# Side-chain swaps in a nanobody against a ferritin/DPS domain

A site built from helices poses a mixed chemical problem. Its backbone is largely occupied with its own hydrogen bonds, so a binder must work with the side chains, and here acidic, basic and nonpolar ones lie close together. The target is a ferritin/DPS domain-containing protein from Pseudomonadota. Every structure and binding outcome below comes from computation, not from experiment.

Target sequence: MSKIQVLKTLHATLKSFTFEMQKYHWMIKGKGFYELHKAFEGLYNWGFEQEDEIAERLLIIGDKPLLNLTEVMQLNQINVLPENELTEANMINNLKNSFDVFLNLARQGLELCENDVGTDSLLSDFIADVEKQAWMLKAYLA

Starting nanobody: QVQLQESGGGLVQAGGSLRLSCAASGSNRRFYFMGWYRQAPGKQREFVAISFLGFLFSAGSVKGRFTISRDNAKNTVYLQMNSLEPEDTAVYYCNVFLGSRDYWGQGTQVTVSA

In silico complex, binder last:
Amino acid sequence: MSKIQVLKTLHATLKSFTFEMQKYHWMIKGKGFYELHKAFEGLYNWGFEQEDEIAERLLIIGDKPLLNLTEVMQLNQINVLPENELTEANMINNLKNSFDVFLNLARQGLELCENDVGTDSLLSDFIADVEKQAWMLKAYLA
Amino acid sequence: QVQLQESGGGLVQAGGSLRLSCAASGSNRRFYFMGWYRQAPGKQREFVAISFLGFLFSAGSVKGRFTISRDNAKNTVYLQMNSLEPEDTAVYYCNVFLGSRDYWGQGTQVTVSA
Repeated sequence: MSKIQVLKTLHATLKSFTFEMQKYHWMIKGKGFYELHKAFEGLYNWGFEQEDEIAERLLIIGDKPLLNLTEVMQLNQINVLPENELTEANMINNLKNSFDVFLNLARQGLELCENDVGTDSLLSDFIADVEKQAWMLKAYLA
Repeated sequence: QVQLQESGGGLVQAGGSLRLSCAASGSNRRFYFMGWYRQAPGKQREFVAISFLGFLFSAGSVKGRFTISRDNAKNTVYLQMNSLEPEDTAVYYCNVFLGSRDYWGQGTQVTVSA
């Protein structure tokens, strides 16, 4: 997989994640509602910003971001929960799994940067953010 | 050049309340990880509360008494401290995690008298 293919896959996966977190924000119910409703909002705002970072990096290095939803659906690597599975437990489990998908993709891309220090820096910061999120989520759930 | 401006500390009687605030600036990146730590005389710095990506989490020792909140438009976190006890006396530090680094404020003194 090339650096460009990883970046496009990340773009698709982040776009899908952002929408998935919006779904969780809308549909979360139960005793965890107030905390999780706000948390999923923070997550989709983070997702929007990461999409922009990846898309602009692709343009800076002479390529294009994904420009249609068909490509997004085809390249997405995270699980998209159907309506009948939108429970708190499933949302949290899918969030944890989505962090693992992001780390795997970004680490693959990091190995492909060669002398592209701009992409290296972007992916390194993204990895650090996701690692901290995953660690804090684990602590929150303990 | 991340800069953290803390305020709201002071002297309060036991059972009282204080609200701390911390405004972050000096980066064109968004501040997703902002929180509070404290250090009492002769002790190590300890975690109090954090706001991370919309999650809010407080240490067990202050849960139910201290509440963290956040104003994203101002890049500001607040620590509402209720039912204060003398053992809450400490310097309270704002913390930001950004770009694989921890940044710290100068600290604000909270003193709870019996």

Residues are numbered sequentially along each chain, not by an antibody scheme. Each variant is made from the running best, initially the starting nanobody, and compared with it.

## 1. R30G

This swap removes the side chain of Arg30 in the binder's CDR1 loop. The starting design has no reliable pose, so its contacts are unknown. Predicted binding is essentially unchanged, the pose remains uncertain, and the swap is not kept.

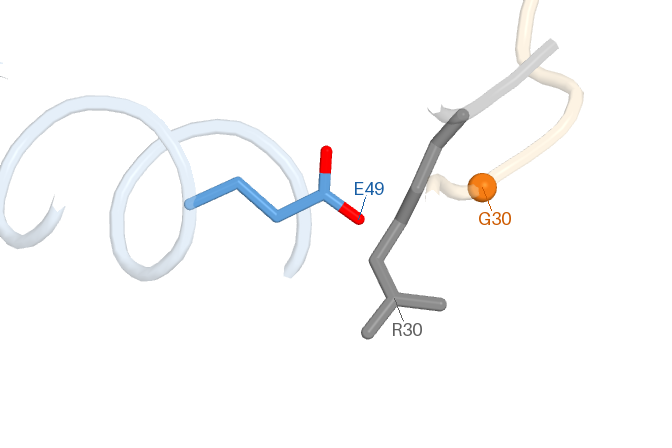
R30G near target Glu49, with the old side chain gray, the new residue orange and the target blue. Each close-up shows one of several predicted models, with close polar atoms joined by dashes; the text goes by what most predictions agree on, which may be fewer bonds.

## 2. L53Y

In CDR2, Leu53, whose partners are likewise unknown, becomes a larger, aromatic tyrosine. The variant is predicted to bind about as tightly as the running best. Tyr53 lies against target Gly42, Leu43, Trp46 and Gln133 and hydrogen-bonds to Gln133, but these contacts bring no clear gain, so Leu53 stays.

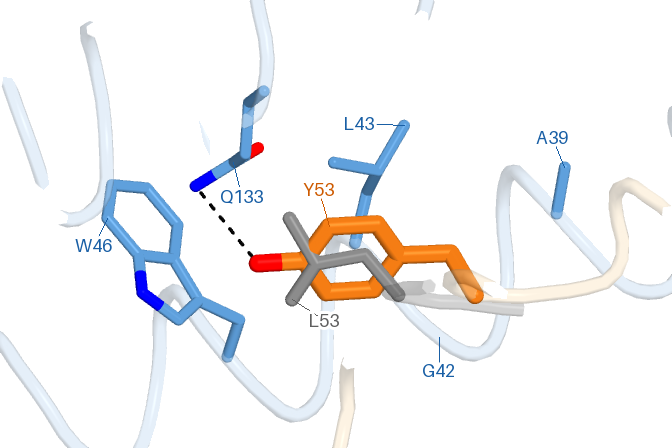
L53Y with target Gly42, Leu43, Trp46 and Gln133.

## 3. G54W

Tryptophan replaces Gly54 of CDR2, which has no assignable contacts. The swap is predicted to diminish binding and is dropped. Added bulk or lost backbone freedom could be responsible, but neither design is placed well enough to tell.

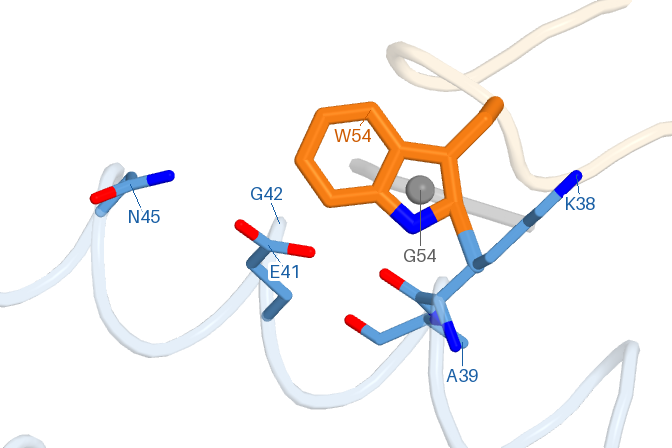
G54W with target Lys38, Glu41 and Asn45.

## 4. Y32N, G54T and L56Y

Tyr32 in CDR1 shrinks to asparagine, while Gly54 and Leu56 in CDR2 become threonine and tyrosine. None has known partners. This variant is predicted to bind more weakly and is set aside. Its pose is also unresolved, leaving the loss unexplained.

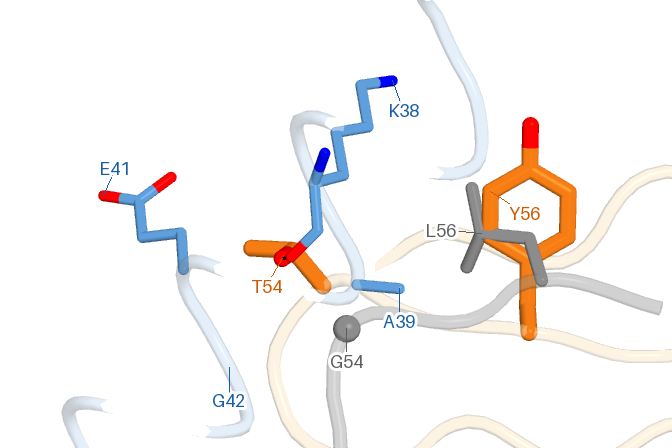
G54T and L56Y with target Lys38, Ala39, Glu41 and Gly42.

## 5. F31I, G99R and S100G

Again without contacts to go on, Phe31 in CDR1 becomes isoleucine, and Gly99 and Ser100 in CDR3 become arginine and glycine. Together the swaps are predicted to boost binding, and all three enter the running best.

The nanobody now has a defined pose. Arg99 forms a salt bridge with target Asp125, Gly100 grazes target Ala128 and Asp129, and Ile31 makes no consistent contact. The charge pair is a plausible source of the gain, although no variant isolates it.

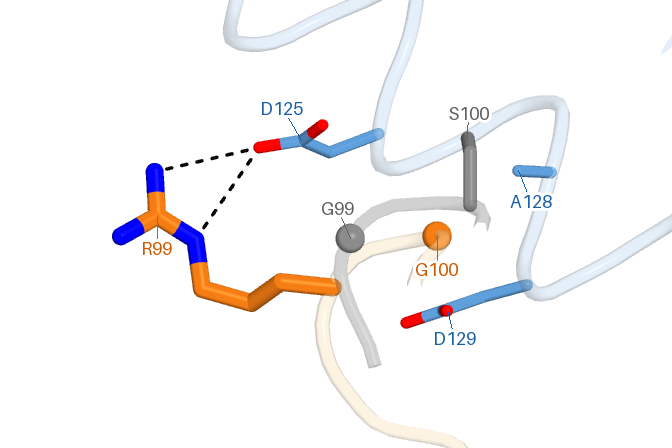
G99R and S100G with target Asp125, Ala128 and Asp129.

## 6. R30L, F52I and L53Y

Of the binder residues swapped, Arg30 lies against target Asn45 and forms a salt bridge with Glu49. Phe52 contacts target Met136 and Leu137, and Leu53 meets target Leu43, Trp46 and Gln133. The combination is predicted to bind far more weakly and is rejected. No dependable pose remains. Because L53Y alone is neutral in the starting design, suspicion falls on the lost charge or the lost ring.

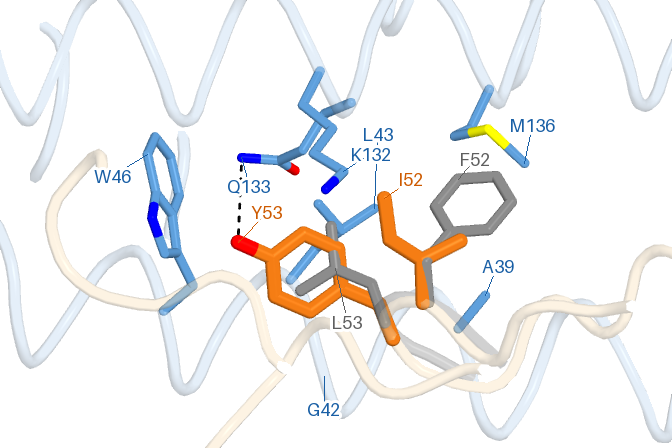
L53Y and F52I with target Leu43, Trp46, Gln133 and Met136.

## 7. R29L, I50L and F57W

Before these swaps, Arg29 in CDR1 forms a salt bridge with target Glu53. In CDR2, Ile50 touches target Met136, and Phe57 rests on target Ala139 and Tyr140. Predicted binding hardly moves, and the running best stands.

Leu29 only brushes target Glu53, Leu50 keeps target Met136, and Trp57 covers target Met136 and Ala139. Either the salt bridge is worth little or the other swaps offset its loss.

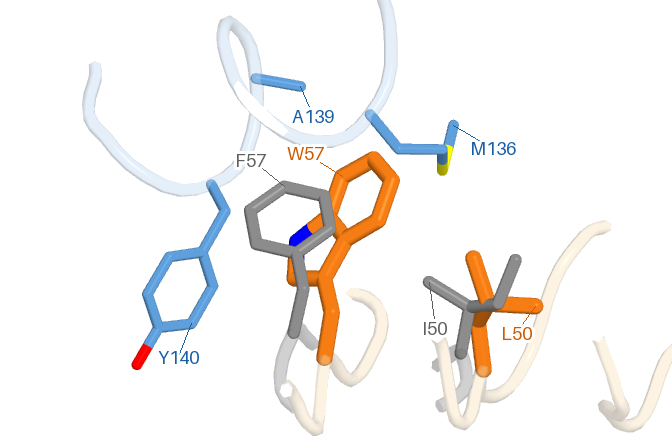
F57W and I50L with target Met136, Ala139 and Tyr140.

## 8. F33S, F52M and L53E

Phe33 in CDR1, which lies on target Lys132 and Gln133, becomes serine. Methionine replaces Phe52 beside target Met136 and Leu137, and glutamate replaces Leu53 beside target Leu43, Trp46 and Gln133. These swaps are predicted to diminish binding sharply and are discarded. The pose becomes uncertain, perhaps because two rings are lost while a charge arrives at a largely nonpolar patch.

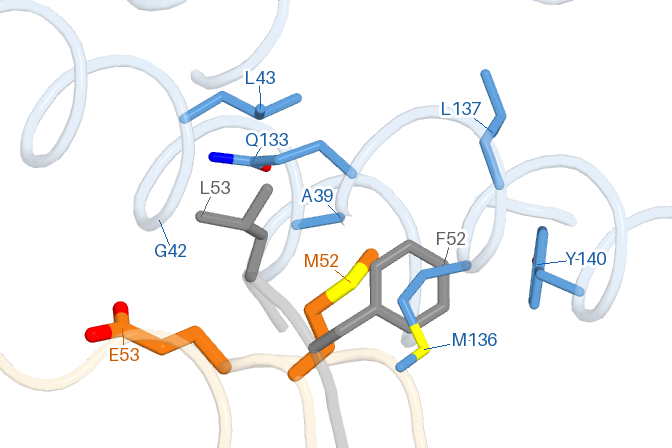
L53E and F52M with target Leu43, Gln133, Met136 and Leu137.

## 9. L56G

Leu56 in CDR2, which makes a backbone hydrogen bond to target Glu35, is reduced to glycine. The variant is predicted to bind far more tightly and becomes the running best.

Gly56 has no persistent contact, but the nanobody shifts on the target. Binder Phe33 gains target Met136, while Ile50 and the framework residue Phe47 both reach target Trp135. In exchange, Arg29 loses its salt bridge to target Glu53, and Tyr32 loses hydrogen bonds to the backbone of target Asn45 and Trp46. The small, flexible glycine may permit a fit whose nonpolar packing outweighs those polar contacts.

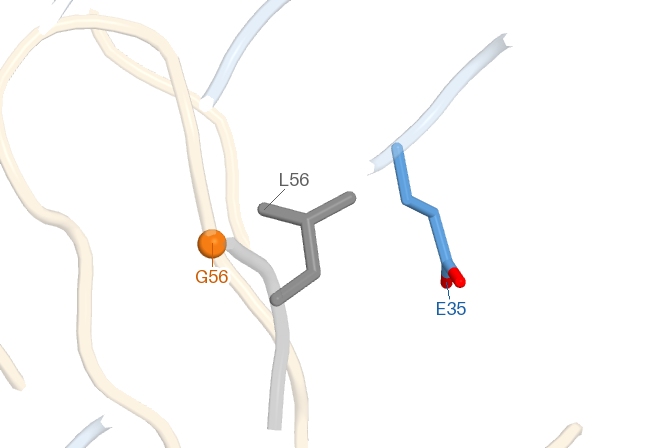
L56G with target Glu35.

## 10. F52H

Histidine replaces binder Phe52, which now sits among target Gly42, Leu43, Trp46, Gln133 and Met136. Much weaker binding is predicted, so phenylalanine stays. The variant cannot be placed reliably, which suggests that a smaller, more polar ring suits this mostly hydrophobic pocket poorly.

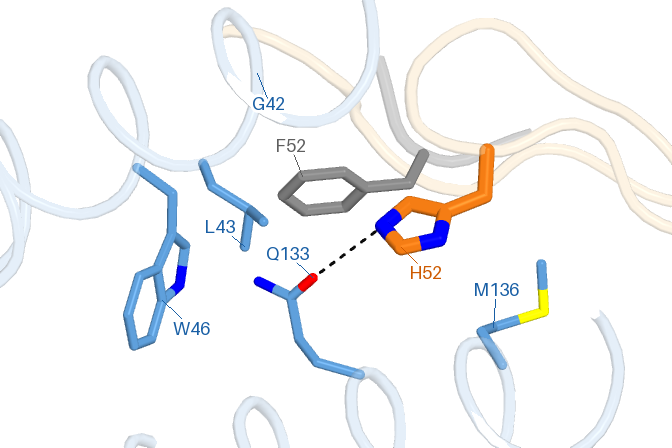
F52H with target Gly42, Leu43, Trp46, Gln133 and Met136.

## 11. G54D

Binder Gly54, in marginal contact with target Lys38, becomes aspartate. This swap is predicted to boost binding and is carried forward.

Asp54 settles against target Lys38. Elsewhere, Arg29 regains its salt bridge to target Glu53, while Arg30 gives up its packing and salt bridge with target Glu49. A short acid near a lysine may be electrostatically favorable, though no salt bridge is modelled between them. That would fit the lack of benefit from uncharged tryptophan or threonine, although both are tried in the starting design, and threonine only with other swaps.

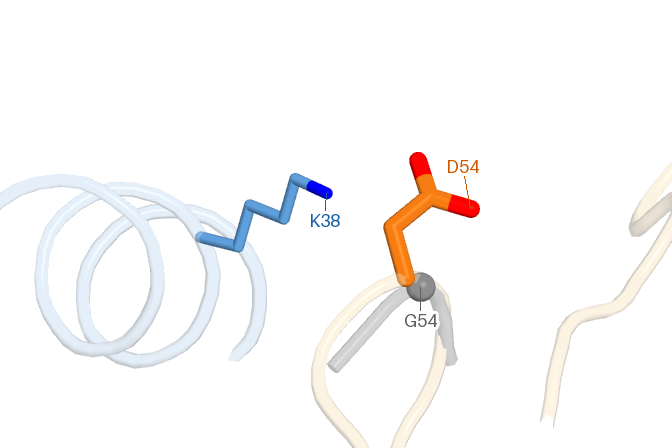
G54D with target Lys38.

## 12. F57Y

A hydroxyl is added to binder Phe57, whose ring contacts target Met136, Ala139 and Tyr140. The variant is predicted to bind more weakly and is not kept. Tyr57 retains target Ala139 and Tyr140 but loses Met136, possibly because accommodating the hydroxyl displaces the ring. Tryptophan, tolerated in variant 7 alongside other swaps, does reach that methionine.

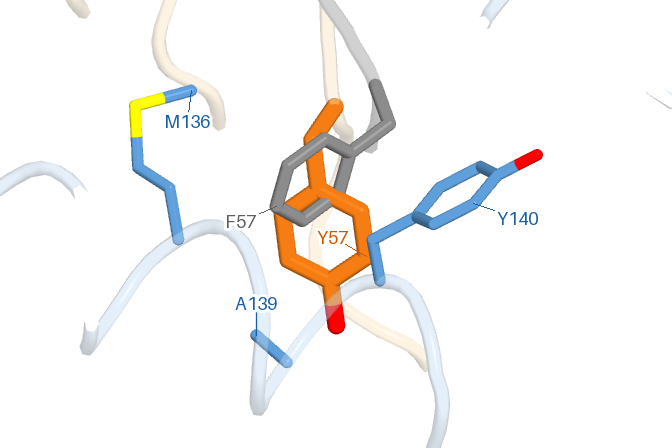
F57Y with target Met136, Ala139 and Tyr140.

## 13. F33L, I50V and F55I

Three hydrophobic binder residues become smaller. Phe33 contacts target Lys132, Gln133 and Met136, and Ile50 contacts target Trp135 and Met136. Phe55 in CDR2 spans target Glu35, Lys38, Ala39, Met136 and Tyr140. The set is predicted to diminish binding greatly and is dropped. No trustworthy pose survives. Size and shape probably matter here beyond hydrophobicity, though the three effects cannot be separated.

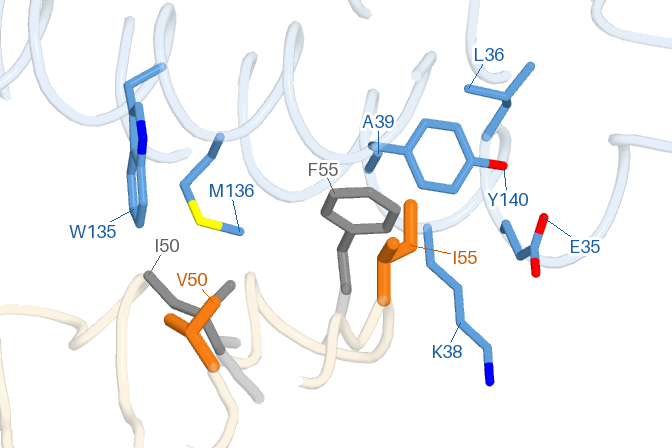
F55I and I50V with target Glu35, Lys38, Trp135, Met136 and Tyr140.

## 14. F55V

Binder Phe55 alone becomes valine, removing the ring that links target Glu35, Lys38 and Ala39 on one helix with Met136 and Tyr140 on another. The result is predicted to bind far more weakly, and Phe55 is retained.

Val55 reaches only target Glu35 and Lys38. Its neighbors also move: binder Phe52, Leu53 and Phe57 lose target Trp46, Gly42 and Tyr140, respectively. New contacts from binder Arg30, Tyr32 and Phe52 to target Asn45, the Trp46 backbone and Ala39 apparently do not compensate. Valine seems too short to bridge the helices.

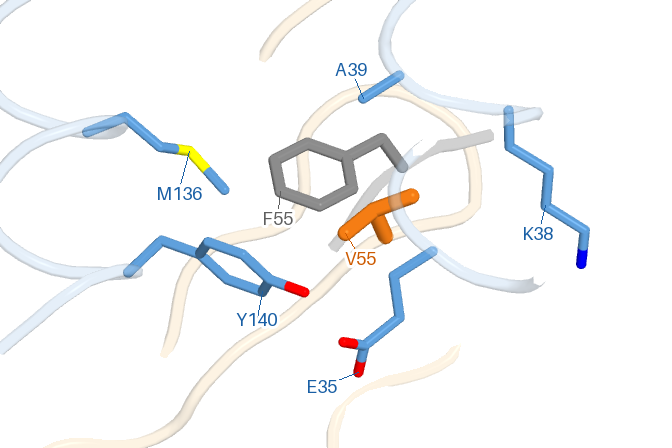
F55V with target Glu35, Lys38, Ala39, Met136 and Tyr140.

## 15. F52I

Isoleucine takes the place of binder Phe52 among target Gly42, Leu43, Trp46, Gln133 and Met136. The swap is predicted to diminish binding steeply and is rejected. Ile52 keeps only target Gly42 and Met136. Binder Leu53 loses target Gly42 and Phe55 loses target Met136, although Tyr32 picks up target Asn45. Taken with the histidine and methionine variants, this suggests that the pocket favors a broad, nonpolar ring.

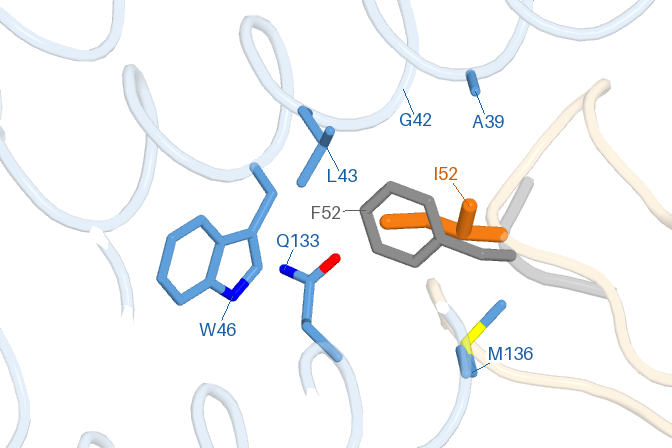
F52I with target Gly42, Leu43, Trp46, Gln133 and Met136.

## 16. R29Y, R30P and L53N

These swaps replace Arg29, salt-bridged to target Glu53; Arg30, which skims target Asn45 and Glu49; and Leu53, which rests on target Gly42. The variant is predicted to bind much more weakly, leaving the running best unchanged.

Neither Tyr29 nor Pro30 holds a contact, and Asn53 scarcely reaches target Gly42. Lost charge, lost packing and proline's constraint on the loop could each contribute.

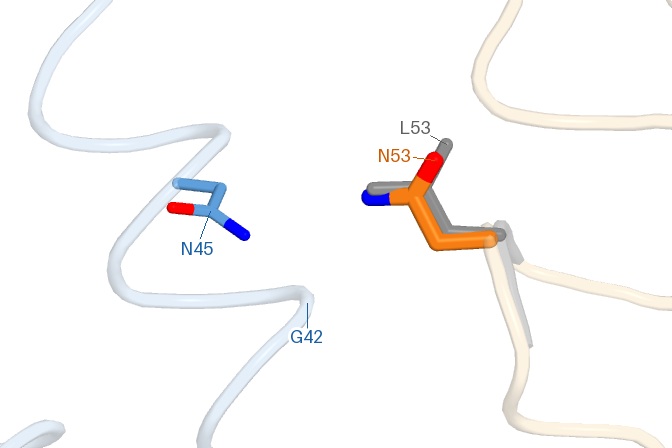
L53N with target Gly42 and Asn45.

## 17. R29K, F33N and I50M

Lysine replaces Arg29 opposite target Glu53, asparagine replaces Phe33 on target Lys132, Gln133 and Met136, and methionine replaces Ile50 on target Trp135 and Met136. The swaps are predicted to diminish binding severely and are not adopted.

Lys29 preserves the salt bridge and Met50 keeps both partners. Asn33 touches target Lys132 and hydrogen-bonds to Gln133 but misses Met136, and binder Leu53 slips off target Gly42. Loss of the Phe33 ring is a likely cause, consistent with variants 8 and 13, but that position is never changed alone.

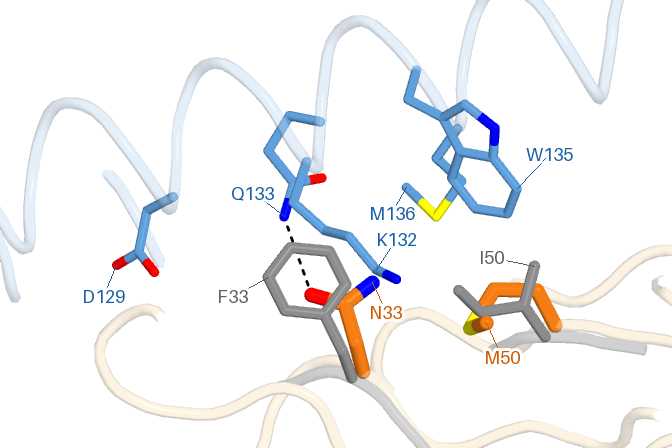
F33N and I50M with target Lys132, Gln133, Trp135 and Met136.

## The overall best and what the target favors

Variant 11 is the overall best. It carries F31I, G54D, L56G, G99R and S100G, has a confidently modelled interface, and is predicted to bind far more tightly than the start.

Final nanobody: QVQLQESGGGLVQAGGSLRLSCAASGSNRRIYFMGWYRQAPGKQREFVAISFLDFGFSAGSVKGRFTISRDNAKNTVYLQMNSLEPEDTAVYYCNVFLRGRDYWGQGTQVTVSA

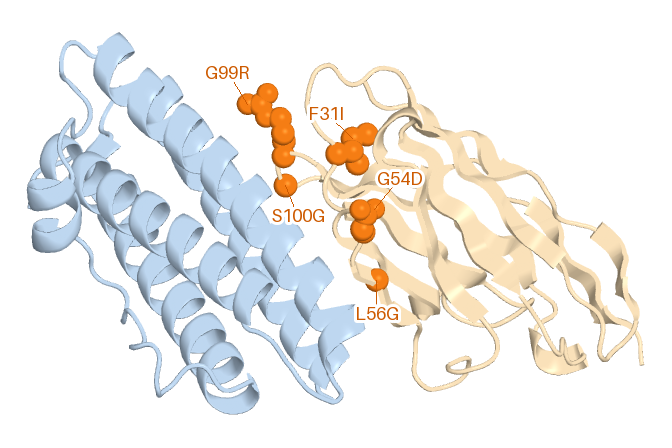
The final complex, with the target pale blue, the binder pale orange and side chains that differ from the start as orange spheres.

The predictions favor an aromatic cluster around target Met136. Binder Phe52 and Phe55, each spanning two helices, have the strongest support, and Phe57 fares better than tyrosine. A ring at position 33 also appears favored, on less direct evidence. Binder Phe47 and Ile50 extend the nonpolar surface to target Trp135, Tyr32 covers target Trp46 and hydrogen-bonds to Glu49, and Phe97 lies on target Ala128 and Lys132.

Around this core, the favored design has complementary charges: Asp54 beside target Lys38, Arg99 paired with target Asp125, and the seemingly more dispensable Arg29 paired with target Glu53. Glycine is preferred to leucine at binder position 56, apparently for the pose it allows. Above all, the predictions argue against making the central phenylalanines smaller or more polar, even through swaps that look conservative.